# Substitutions in an antibody Fv against a Pedobacter single-stranded DNA-binding protein

The starting design is an antibody Fv modelled against a helix and neighbouring strands of single-stranded DNA-binding protein from Pedobacter. Every structure and outcome here is computed, and none rests on measurement.

Target sequence: MKNSKNSLQLVGFAGSDPKIFNLESGKRMAKLSIAVNDSYRDSEGKSKTHWFDLIFWNNKMSLVEDIVKKGTKFSIKGSLTTQTFTDKDQKTVTKTAIVVNHLEIVSPEQEEE

Starting design: VH: EVQLQQSGTVLARPGASVKMSCKASGYTFTSYSIHWVKQRPGQGLEWIGTISPSAGITSYNQKFKGKAKLTAVTSASTAYMEVSSLTNEDSAVYYCTRLSFKGGVLKYYWGQGTSVTVSS VL: DVLMTQTPLSLPVSLGDQASISCRSSQSLDDFSIINSLEWYLQKPGQSPKLLIYKASTRASGVPDRFSGSGSGTDFTLKISRVEAEDLGVYYCFQNSDTSTFGGGTKLEIK

Structure prediction before any mutation:
């Protein structure tokens, strides 16, 4: 799990239900955006929300589908990756995403109690 | 209210195939995966594989690749498993199950099981 | 694949005894887990398995507090502080990481 050259941790909220894909290579993945609120405030006192794309490979995709829904608060550990693909205009596009290795649901404080 | 209703007992001959069903109710079928588990008489549990009904995407225990095939028909809220080239080792009870992780609380919903007997 | 080894395979007890069941994984579950990587189930004859513990130590809904789970990494333990007749059956550990694997089971039975 720990990669000293490429490692990150985030806590945030799911922007949508996970979306599941079956790739041409035979790999299976789930995609999910995480909304992370910035603790830093600018000179006007404003904070912003950062959106990051998460990727879950293979068997992890079905588990995340079952436990994460839009609005779920969760934490992840993972690493950065680049995705390269051809858009509808035949142009090569490169995007940064996060491959998730570990996920934990952040429990709501007053649920069920 | 969540229910998984499995198809009935199957008696089959060696070399044949069997297709069993798991009909879901009480929830949105396409929102959750269906897992399949095998248990031979007097033996332990074996995970077979998982299907995500929204995209029909499957994941298999390596032991069951080529032996089991998982499908789903979303309009019928039903998952299926086909077991091919039956031998006596395939005589078992087969379960479908679905998990829920609401508010940090994990629950599983199990079907009643489908008994398959392969006899020569 | 992550192999799960349970001990003992059979655990004879008297009612009211304390029971302890061990589960060891071939790889650390801390590094591969999404969530709920280590679970414990009880299966009684003729019934589907019932979830007892998830996240190694969290009791499932409706599970009595005489059941407790502990452990991390590769070593996990399920304890029953006072065995009751309804606790008899076969216990399984289960990991859900890159693959999903059950332990071989532990039969809790009367001496």
């Amino acid at each position: 799990m720990k990669n000293s050259k490429n490692s990150l941790q985030l806590v945030g909220f799911a922007g949508s239900d996970p979306k599941i894909f079956n790739l041409e290579s035979g790999k299976r993945m789930a995609k999910l955006s995480i909304a992370v609120n910035d603790s830093y405030r600018d000179s006007e006192g404003k904070s912003k929300t950062h959106w990051f794309d998460l990727i879950f490979w293979n068997n992890k995709m079905s588990l995340v589908e079952d436990i994460v829904k839009k609005g779920t608060k969760f934490s992840i550990k993972g690493s950065l990756t680049t995705q390269t693909f051809t858009d509808k205009d035949q142009k090569t596009v490169t995007k940064t995403a996060i491959v998730v290795n570990h996920l934990e649901i952040v429990s709501p404080e007053q649920e069920e109690e | 209210e969540v229910q998984l209703q499995q198809s009935g007992t199957v008696l089959a001959r060696p070399g044949a195939s069997v297709k069993m069903s798991c009909k879901a109710s009480g929830y949105t079928f396409t929102s959750y995966s269906i897992h399949w588990v095998k248990q031979r008489p007097g033996q332990g549990l074996e995970w077979i594989g998982t299907i995500s009904p929204s995209a029909g995407i499957t994941s298999y225990n390596q032991k069951f690749k080529g032996k089991a095939k998982l499908t789903a028909v979303t309009s019928a809220s039903t998952a299926y498993m086909e077991v091919s080239s039956l031998t006596n080792e395939d005589s078992a009870v087969y379960y479908c199950t679905r998990l829920s992780f609401k508010g940090g609380v994990l629950k599983y919903y199990w079907g009643q099981g489908t008994s398959v007997t392969v006899s020569s | 694949d992550v192999l799960m080894t349970q001990t003992p395979l059979s655990l004879p007890v008297s009612l009211g005894d304390q029971a302890s069941i061990s589960c060891r994984s071939s790889q650390s579950l801390d590094d591969f887990s999404i969530i709920n990587s280590l679970e414990w189930y009880l299966q009684k004859p003729g019934q589907s398995p019932k979830l007892l513990i998830y996240k190694a130590s969290t009791r499932a809904s409706g599970v009595p507090d005489r059941f407790s789970g502990s452990g991390s990494g590769t070593d996990f333990t399920l304890k029953i502080s006072r065995v009751e007749a309804e606790d008899l059956g076969v216990y399984y550990c289960f990991q859900n990481s890159d693959t999903s694997t059950f332990g071989g089971g532990t039969k809790l039975e009367i001496k």

Binder residues carry H: (heavy) or L: (light), and target residues have no prefix. Numbering is sequential along each chain.

H:Ser33, H:His35, H:Ser52 and H:Ser54 form hydrogen bonds around the helix's acidic pair, Glu65 and Asp66. Hydrophobic contacts flank them: H:Ile57 lies against Ile20 and Met61, H:Phe101 against Ile67 and Ile105, and L:Ile34 against Phe56, Leu63 and Leu103. Each step modifies the baseline, the best design so far.

## Step 1: H:p.Ser31Phe, L:p.Asp30Tyr, L:p.Ser97Ala

This variant is expected to be a weaker binder and is set aside. In the baseline, the H:Ser31 backbone hydrogen-bonds to Lys69, L:Asp30 grazes His102, and L:Ser97 has no stable contact. Two new aromatic rings may crowd the interface, but the variant cannot be placed reliably.

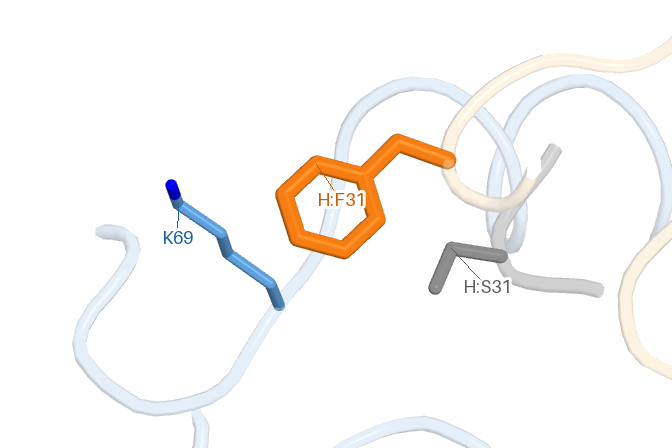
H:p.Ser31Phe near Lys69, with the old side chain gray, the new one orange and the target blue. Here and below, any dashes link polar atoms that lie close in one sampled model; a bond that most other predictions lack is treated as absent in the text.

## Step 2: H:p.Ser52Asp, L:p.Asp31Tyr, L:p.Ile35Leu

Predicted binding is weaker, so the baseline stays. H:Ser52 originally hydrogen-bonds to Glu65, while L:Asp31 meets Met1 and L:Ile35 meets Ile67. The new pose is uncertain, but replacing a hydroxyl with a carboxylate beside Glu65 plausibly causes repulsion.

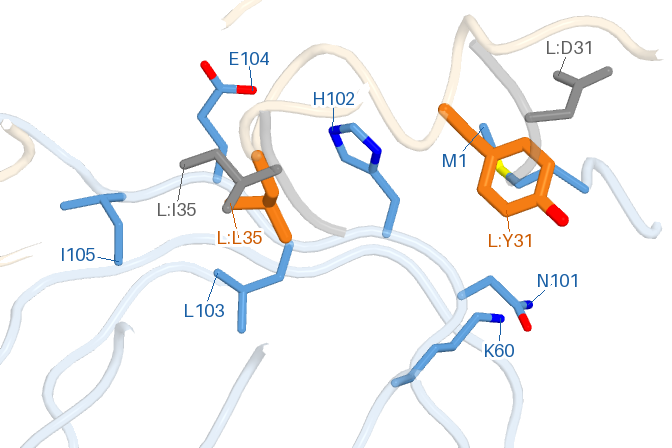
L:p.Ile35Leu and L:p.Asp31Tyr overlaid on the baseline pose, with Met1, Lys60 and Leu103.

## Step 3: H:p.Ser33Lys, L:p.Asn96Ser

The pair underperforms in silico and is dropped. H:Ser33 hydrogen-bonds to both Glu65 and Asp66, whereas L:Asn96 only brushes Leu63. Lysine complements the acids in charge but may be too long for this site; no dependable pose is available to check.

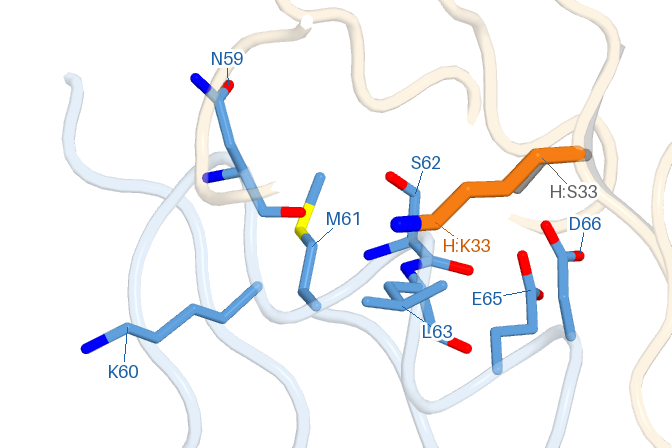
H:p.Ser33Lys overlaid on the baseline pose, with Ser62, Glu65 and Asp66.

## Step 4: H:p.Ala55Ser, H:p.Val105Ser

This design is predicted to bind more tightly and becomes the baseline. H:Ser55 touches Ile20 less than the alanine does, and neither residue at H:105 steadily contacts the target. Both substitutions add polarity, but the contacts do not explain the gain.

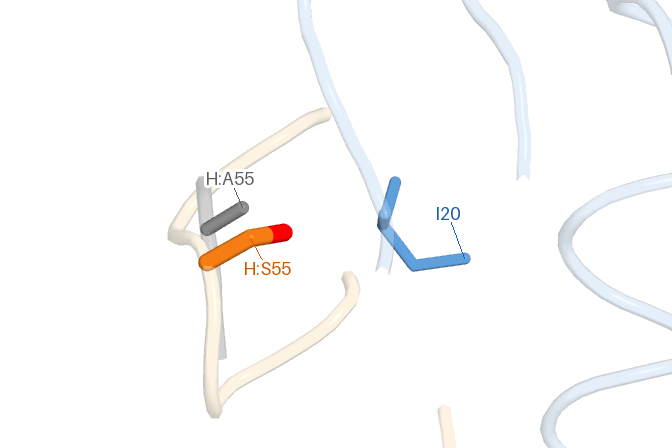
H:p.Ala55Ser beside Ile20.

## Step 5: H:p.Ser33Asn, H:p.Leu99Met

Predicted binding is essentially unchanged, and neither substitution is kept. H:Asn33 preserves the bonds to Glu65 and Asp66 and adds others to Asp66 and the Ser62 backbone. H:Met99 retains leucine's contact with Asp66 and also reaches Leu63. Loss of the bond between H:Ser54 and Glu65 may offset these additions.

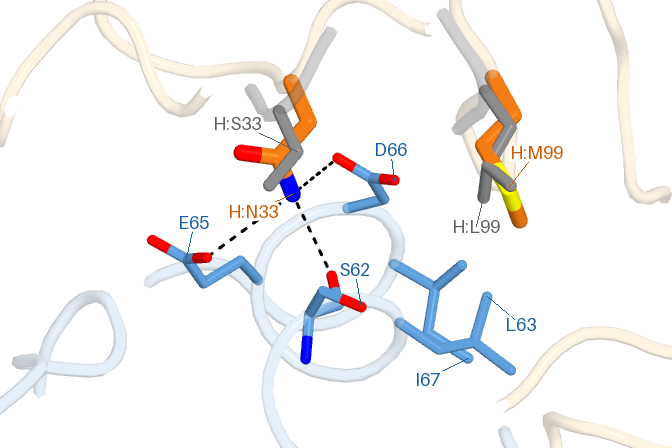
H:p.Ser33Asn and H:p.Leu99Met with Ser62, Leu63, Glu65 and Asp66.

## Step 6: L:p.Asn36Ile, L:p.Asp98Leu

These substitutions are predicted to destabilize the complex and are discarded. L:Asn36 rests against Leu63, whereas isoleucine only skims Leu63 and Ile67. L:Leu98 gains a backbone hydrogen bond to Asn59, and L:Ile35 reaches Leu103. Looser packing at L:36, or removal of a negative charge near Lys60, may outweigh those gains.

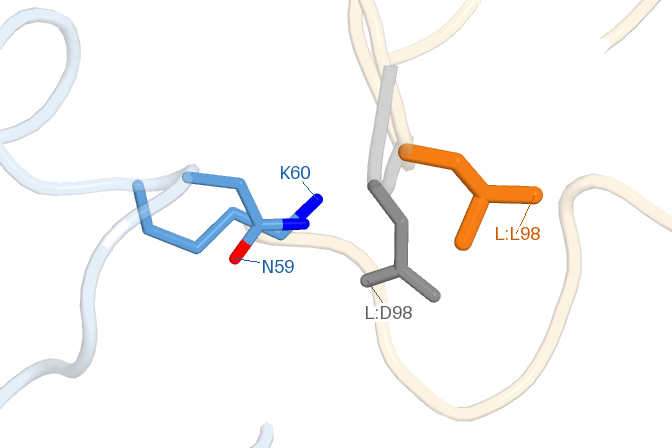
L:p.Asp98Leu beside Asn59 and Lys60.

## Step 7: H:p.Tyr108Arg, L:p.Ile34Leu, L:p.Ile35Leu

The variant outperforms the baseline in silico, and all three substitutions carry forward. In CDR-L1, L:Leu34 keeps Leu63 and Leu103 and adds Lys60 and Val64, while L:Leu35 trades Leu63 and Ile67 for Glu104. Leucine branches farther from the backbone than isoleucine, which may suit this largely hydrophobic patch. H:108 has no stable contact before or after, so its share is unknown.

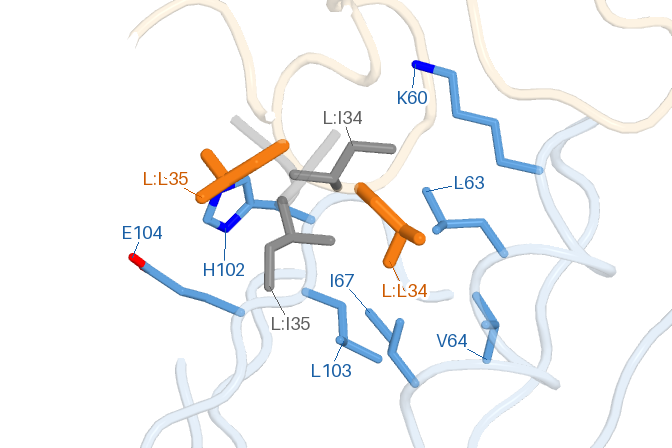
L:p.Ile34Leu and L:p.Ile35Leu with Lys60, Leu63, Val64, Leu103 and Glu104.

## Step 8: H:p.Tyr32His, H:p.Gly104Asp, L:p.Leu34Ile

Predicted binding is far weaker, and the baseline stands. H:His32 gains a hydrogen bond to the Asp66 backbone but lacks tyrosine's packing against Lys69. L:Ile34 exchanges Val64 for Phe56, and H:Asp104, like glycine, only grazes Pro108. Elsewhere, L:Leu35 gains a backbone bond with Leu103 and H:Phe101 loses Pro108. Reduced aromatic packing may contribute to the drop.

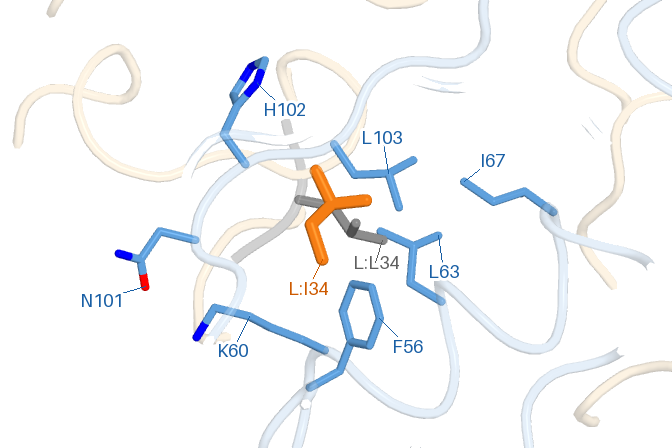
L:p.Leu34Ile among Phe56, Lys60, Leu63 and Leu103.

## Step 9: H:p.Ser52Asp, H:p.Phe101Leu, H:p.Gly104Thr

This combination is expected to be a much weaker binder and is not retained. In the baseline, H:Ser52 bonds to Glu65, H:Phe101 covers Ile67, Ile105 and Pro108, and H:Gly104 brushes Pro108. No reliable pose emerges, so repulsion from Glu65 and a smaller hydrophobic surface in CDR-H3 remain possible explanations only.

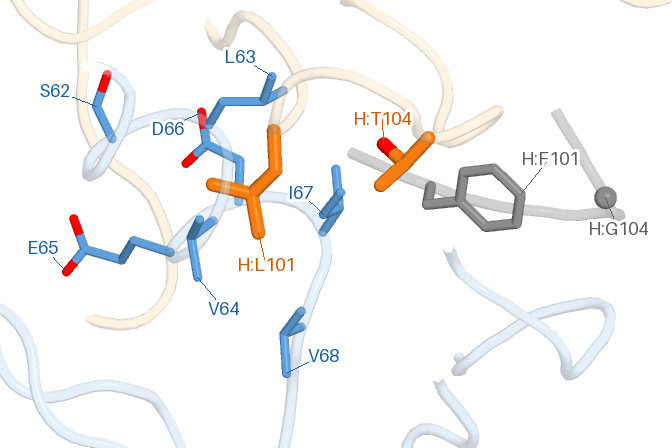
H:p.Phe101Leu and H:p.Gly104Thr overlaid on the baseline pose, with Ser62 through Val68.

## Step 10: H:p.Tyr27Ile, H:p.Tyr32Phe, L:p.Ser97Lys

The design underperforms by a wide margin in silico and is dropped. Beforehand, H:Tyr27 skims Glu112 and Glu113, H:Tyr32 lies against Asp66 and Lys69, and L:Ser97 meets Asn59. Losing the H:Tyr32 hydroxyl or crowding Asn59 with lysine could matter, but the variant's placement is too uncertain to tell.

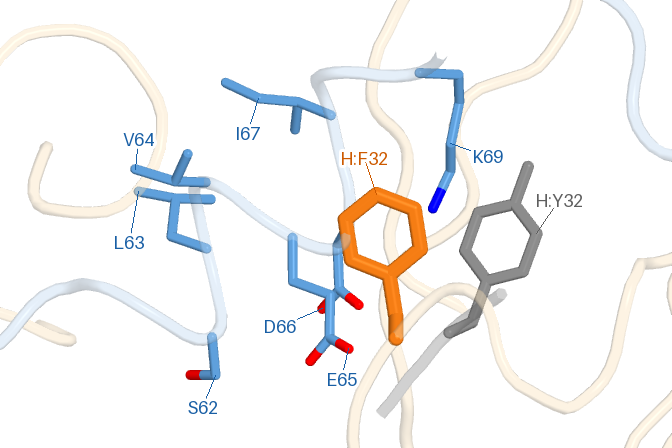
H:p.Tyr32Phe overlaid on the baseline pose, with Asp66 and Lys69.

## Step 11: H:p.Ile57Arg, L:p.Ser37Asn

This variant is predicted to bind far more weakly and is set aside. H:Ile57 sits against Ile20, Phe21, Asn22 and Arg28, and L:Ser37 hydrogen-bonds to Lys60. Although no trustworthy pose results, arginine would probably bring like charge toward Arg28, and asparagine may disturb the Lys60 bond.

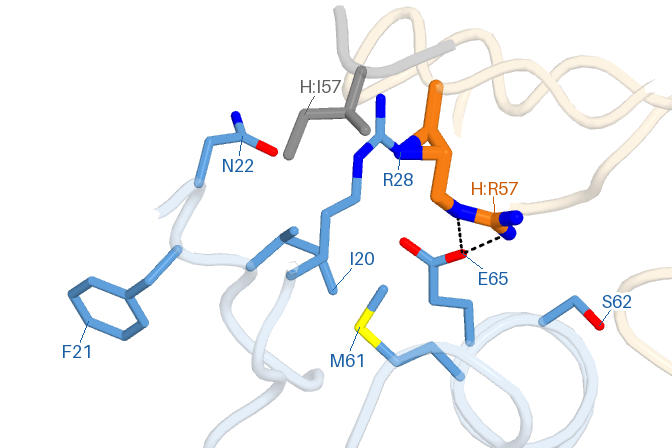
H:p.Ile57Arg with Ile20, Phe21, Asn22 and Arg28.

## Step 12: L:p.Phe32Lys, L:p.Leu38Pro

The pair is predicted to stabilize the complex and enters the baseline. L:Phe32 grazes Asn58 and Asn101, the lysine touches His102 through Glu104 just as lightly, and L:38 makes no steady contact in either form. The pose shifts, however: L:Asp30 now hydrogen-bonds to His102, and L:Ser33 meets His102 and bonds to the Leu103 backbone. H:Phe101 loses Pro108 and L:Leu34 loses Leu63. The benefit may therefore be indirect, through reseating CDR-L1 along the target strand.

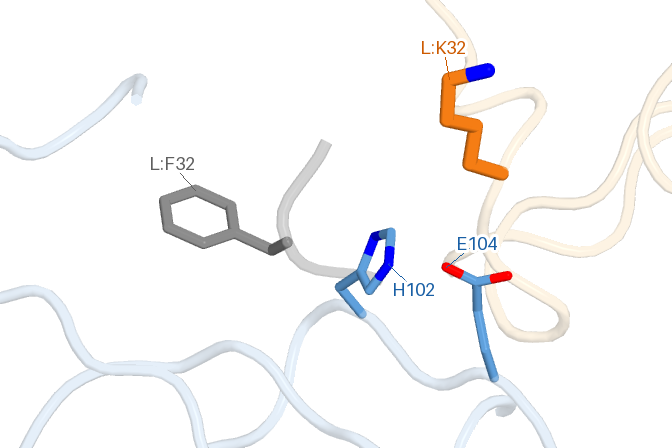
L:p.Phe32Lys near His102 and Glu104, with the previous binder overlaid on the new pose.

## Step 13: H:p.Tyr32Arg, H:p.Thr50Glu

Predicted binding is weaker, leaving the baseline in place. Where threonine only brushes Ser62, H:Glu50 hydrogen-bonds to it and forms a salt bridge with Arg28. H:Arg32 bonds to the Asp66 backbone but puts positive charge beside Lys69. That repulsion, plus lost backbone bonds from H:Ser31 to Lys69 and H:Thr58 to Arg28, may outweigh the gains here and elsewhere.

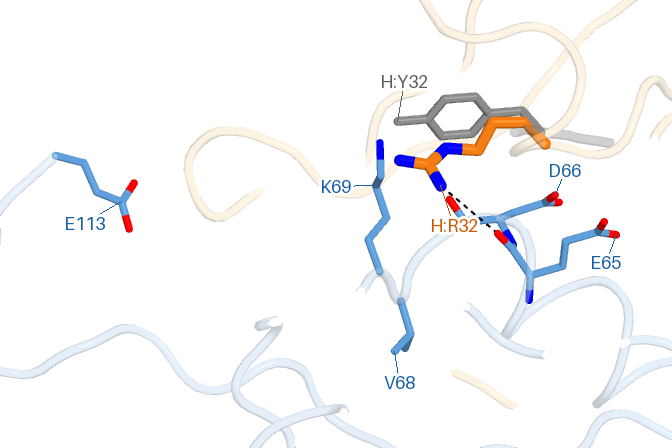
H:p.Tyr32Arg with Glu65, Asp66 and Lys69.

## Step 14: H:p.Tyr32Asp, H:p.Phe101Leu, H:p.Gly103Val

These substitutions are predicted to destabilize the complex greatly and are discarded. H:Asp32 forms a salt bridge with Lys69 but sits near the like-charged Asp66. H:Leu101 keeps Ile105 and loses Ile67, while H:Val103 skims Glu109 instead of Gln110. The salt bridge between L:Lys55 and Glu104 also disappears. Charge conflict and lost contacts plausibly outweigh new hydrogen bonds to Asp66 and Asn59.

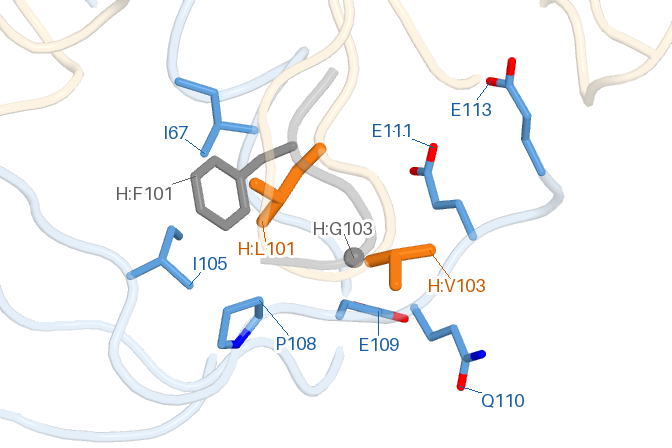
H:p.Phe101Leu and H:p.Gly103Val with Ile67, Ile105, Glu109 and Gln110.

## The final design and what the predictions favor

The step 12 design is the best overall, with a confidently modelled interface and far stronger predicted binding than the start. It carries H:p.Ala55Ser, H:p.Val105Ser, H:p.Tyr108Arg, L:p.Phe32Lys, L:p.Ile34Leu, L:p.Ile35Leu and L:p.Leu38Pro.

Final design: VH: EVQLQQSGTVLARPGASVKMSCKASGYTFTSYSIHWVKQRPGQGLEWIGTISPSSGITSYNQKFKGKAKLTAVTSASTAYMEVSSLTNEDSAVYYCTRLSFKGGSLKRYWGQGTSVTVSS VL: DVLMTQTPLSLPVSLGDQASISCRSSQSLDDKSLLNSPEWYLQKPGQSPKLLIYKASTRASGVPDRFSGSGSGTDFTLKISRVEAEDLGVYYCFQNSDTSTFGGGTKLEIK

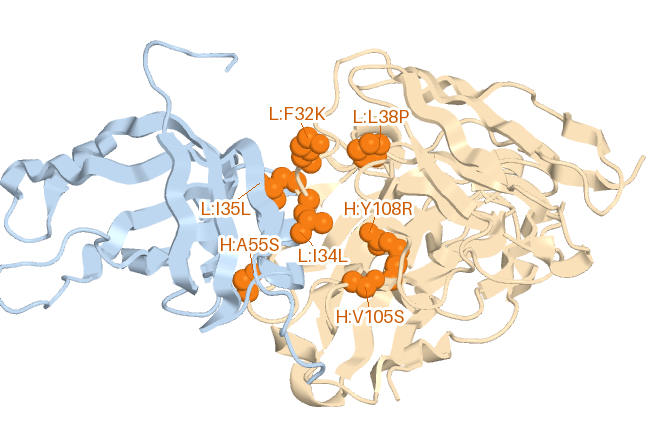
The final complex, with the target pale blue, the binder pale orange and substituted side chains as orange spheres.

No substitution is tested alone, so preferences at individual positions are inferences. Around Glu65 and Asp66, the predictions favor compact hydrogen-bond donors: serine at H:33, H:52 and H:54, and histidine at H:35. Asparagine appears tolerated at H:33.

On either side, they favor hydrophobic packing: H:Ile57 near Ile20, H:Phe101 and L:Leu34 over Ile67 and Ile105, and L:Leu35 against Phe56, Leu63 and Leu103. CDR-L1 hydrogen bonds to His102 and the Leu103 backbone support this packing, as do salt bridges from L:Lys55 to Glu104 and L:Asp98 to Lys60.

Tyrosine is preferred at H:32, between Asp66 and Lys69, where either charge meets a like-charged neighbour. The predictions disfavor variants that replace it, along with those carrying aspartate at H:52, lysine at H:33, arginine at H:57 or leucine at H:101.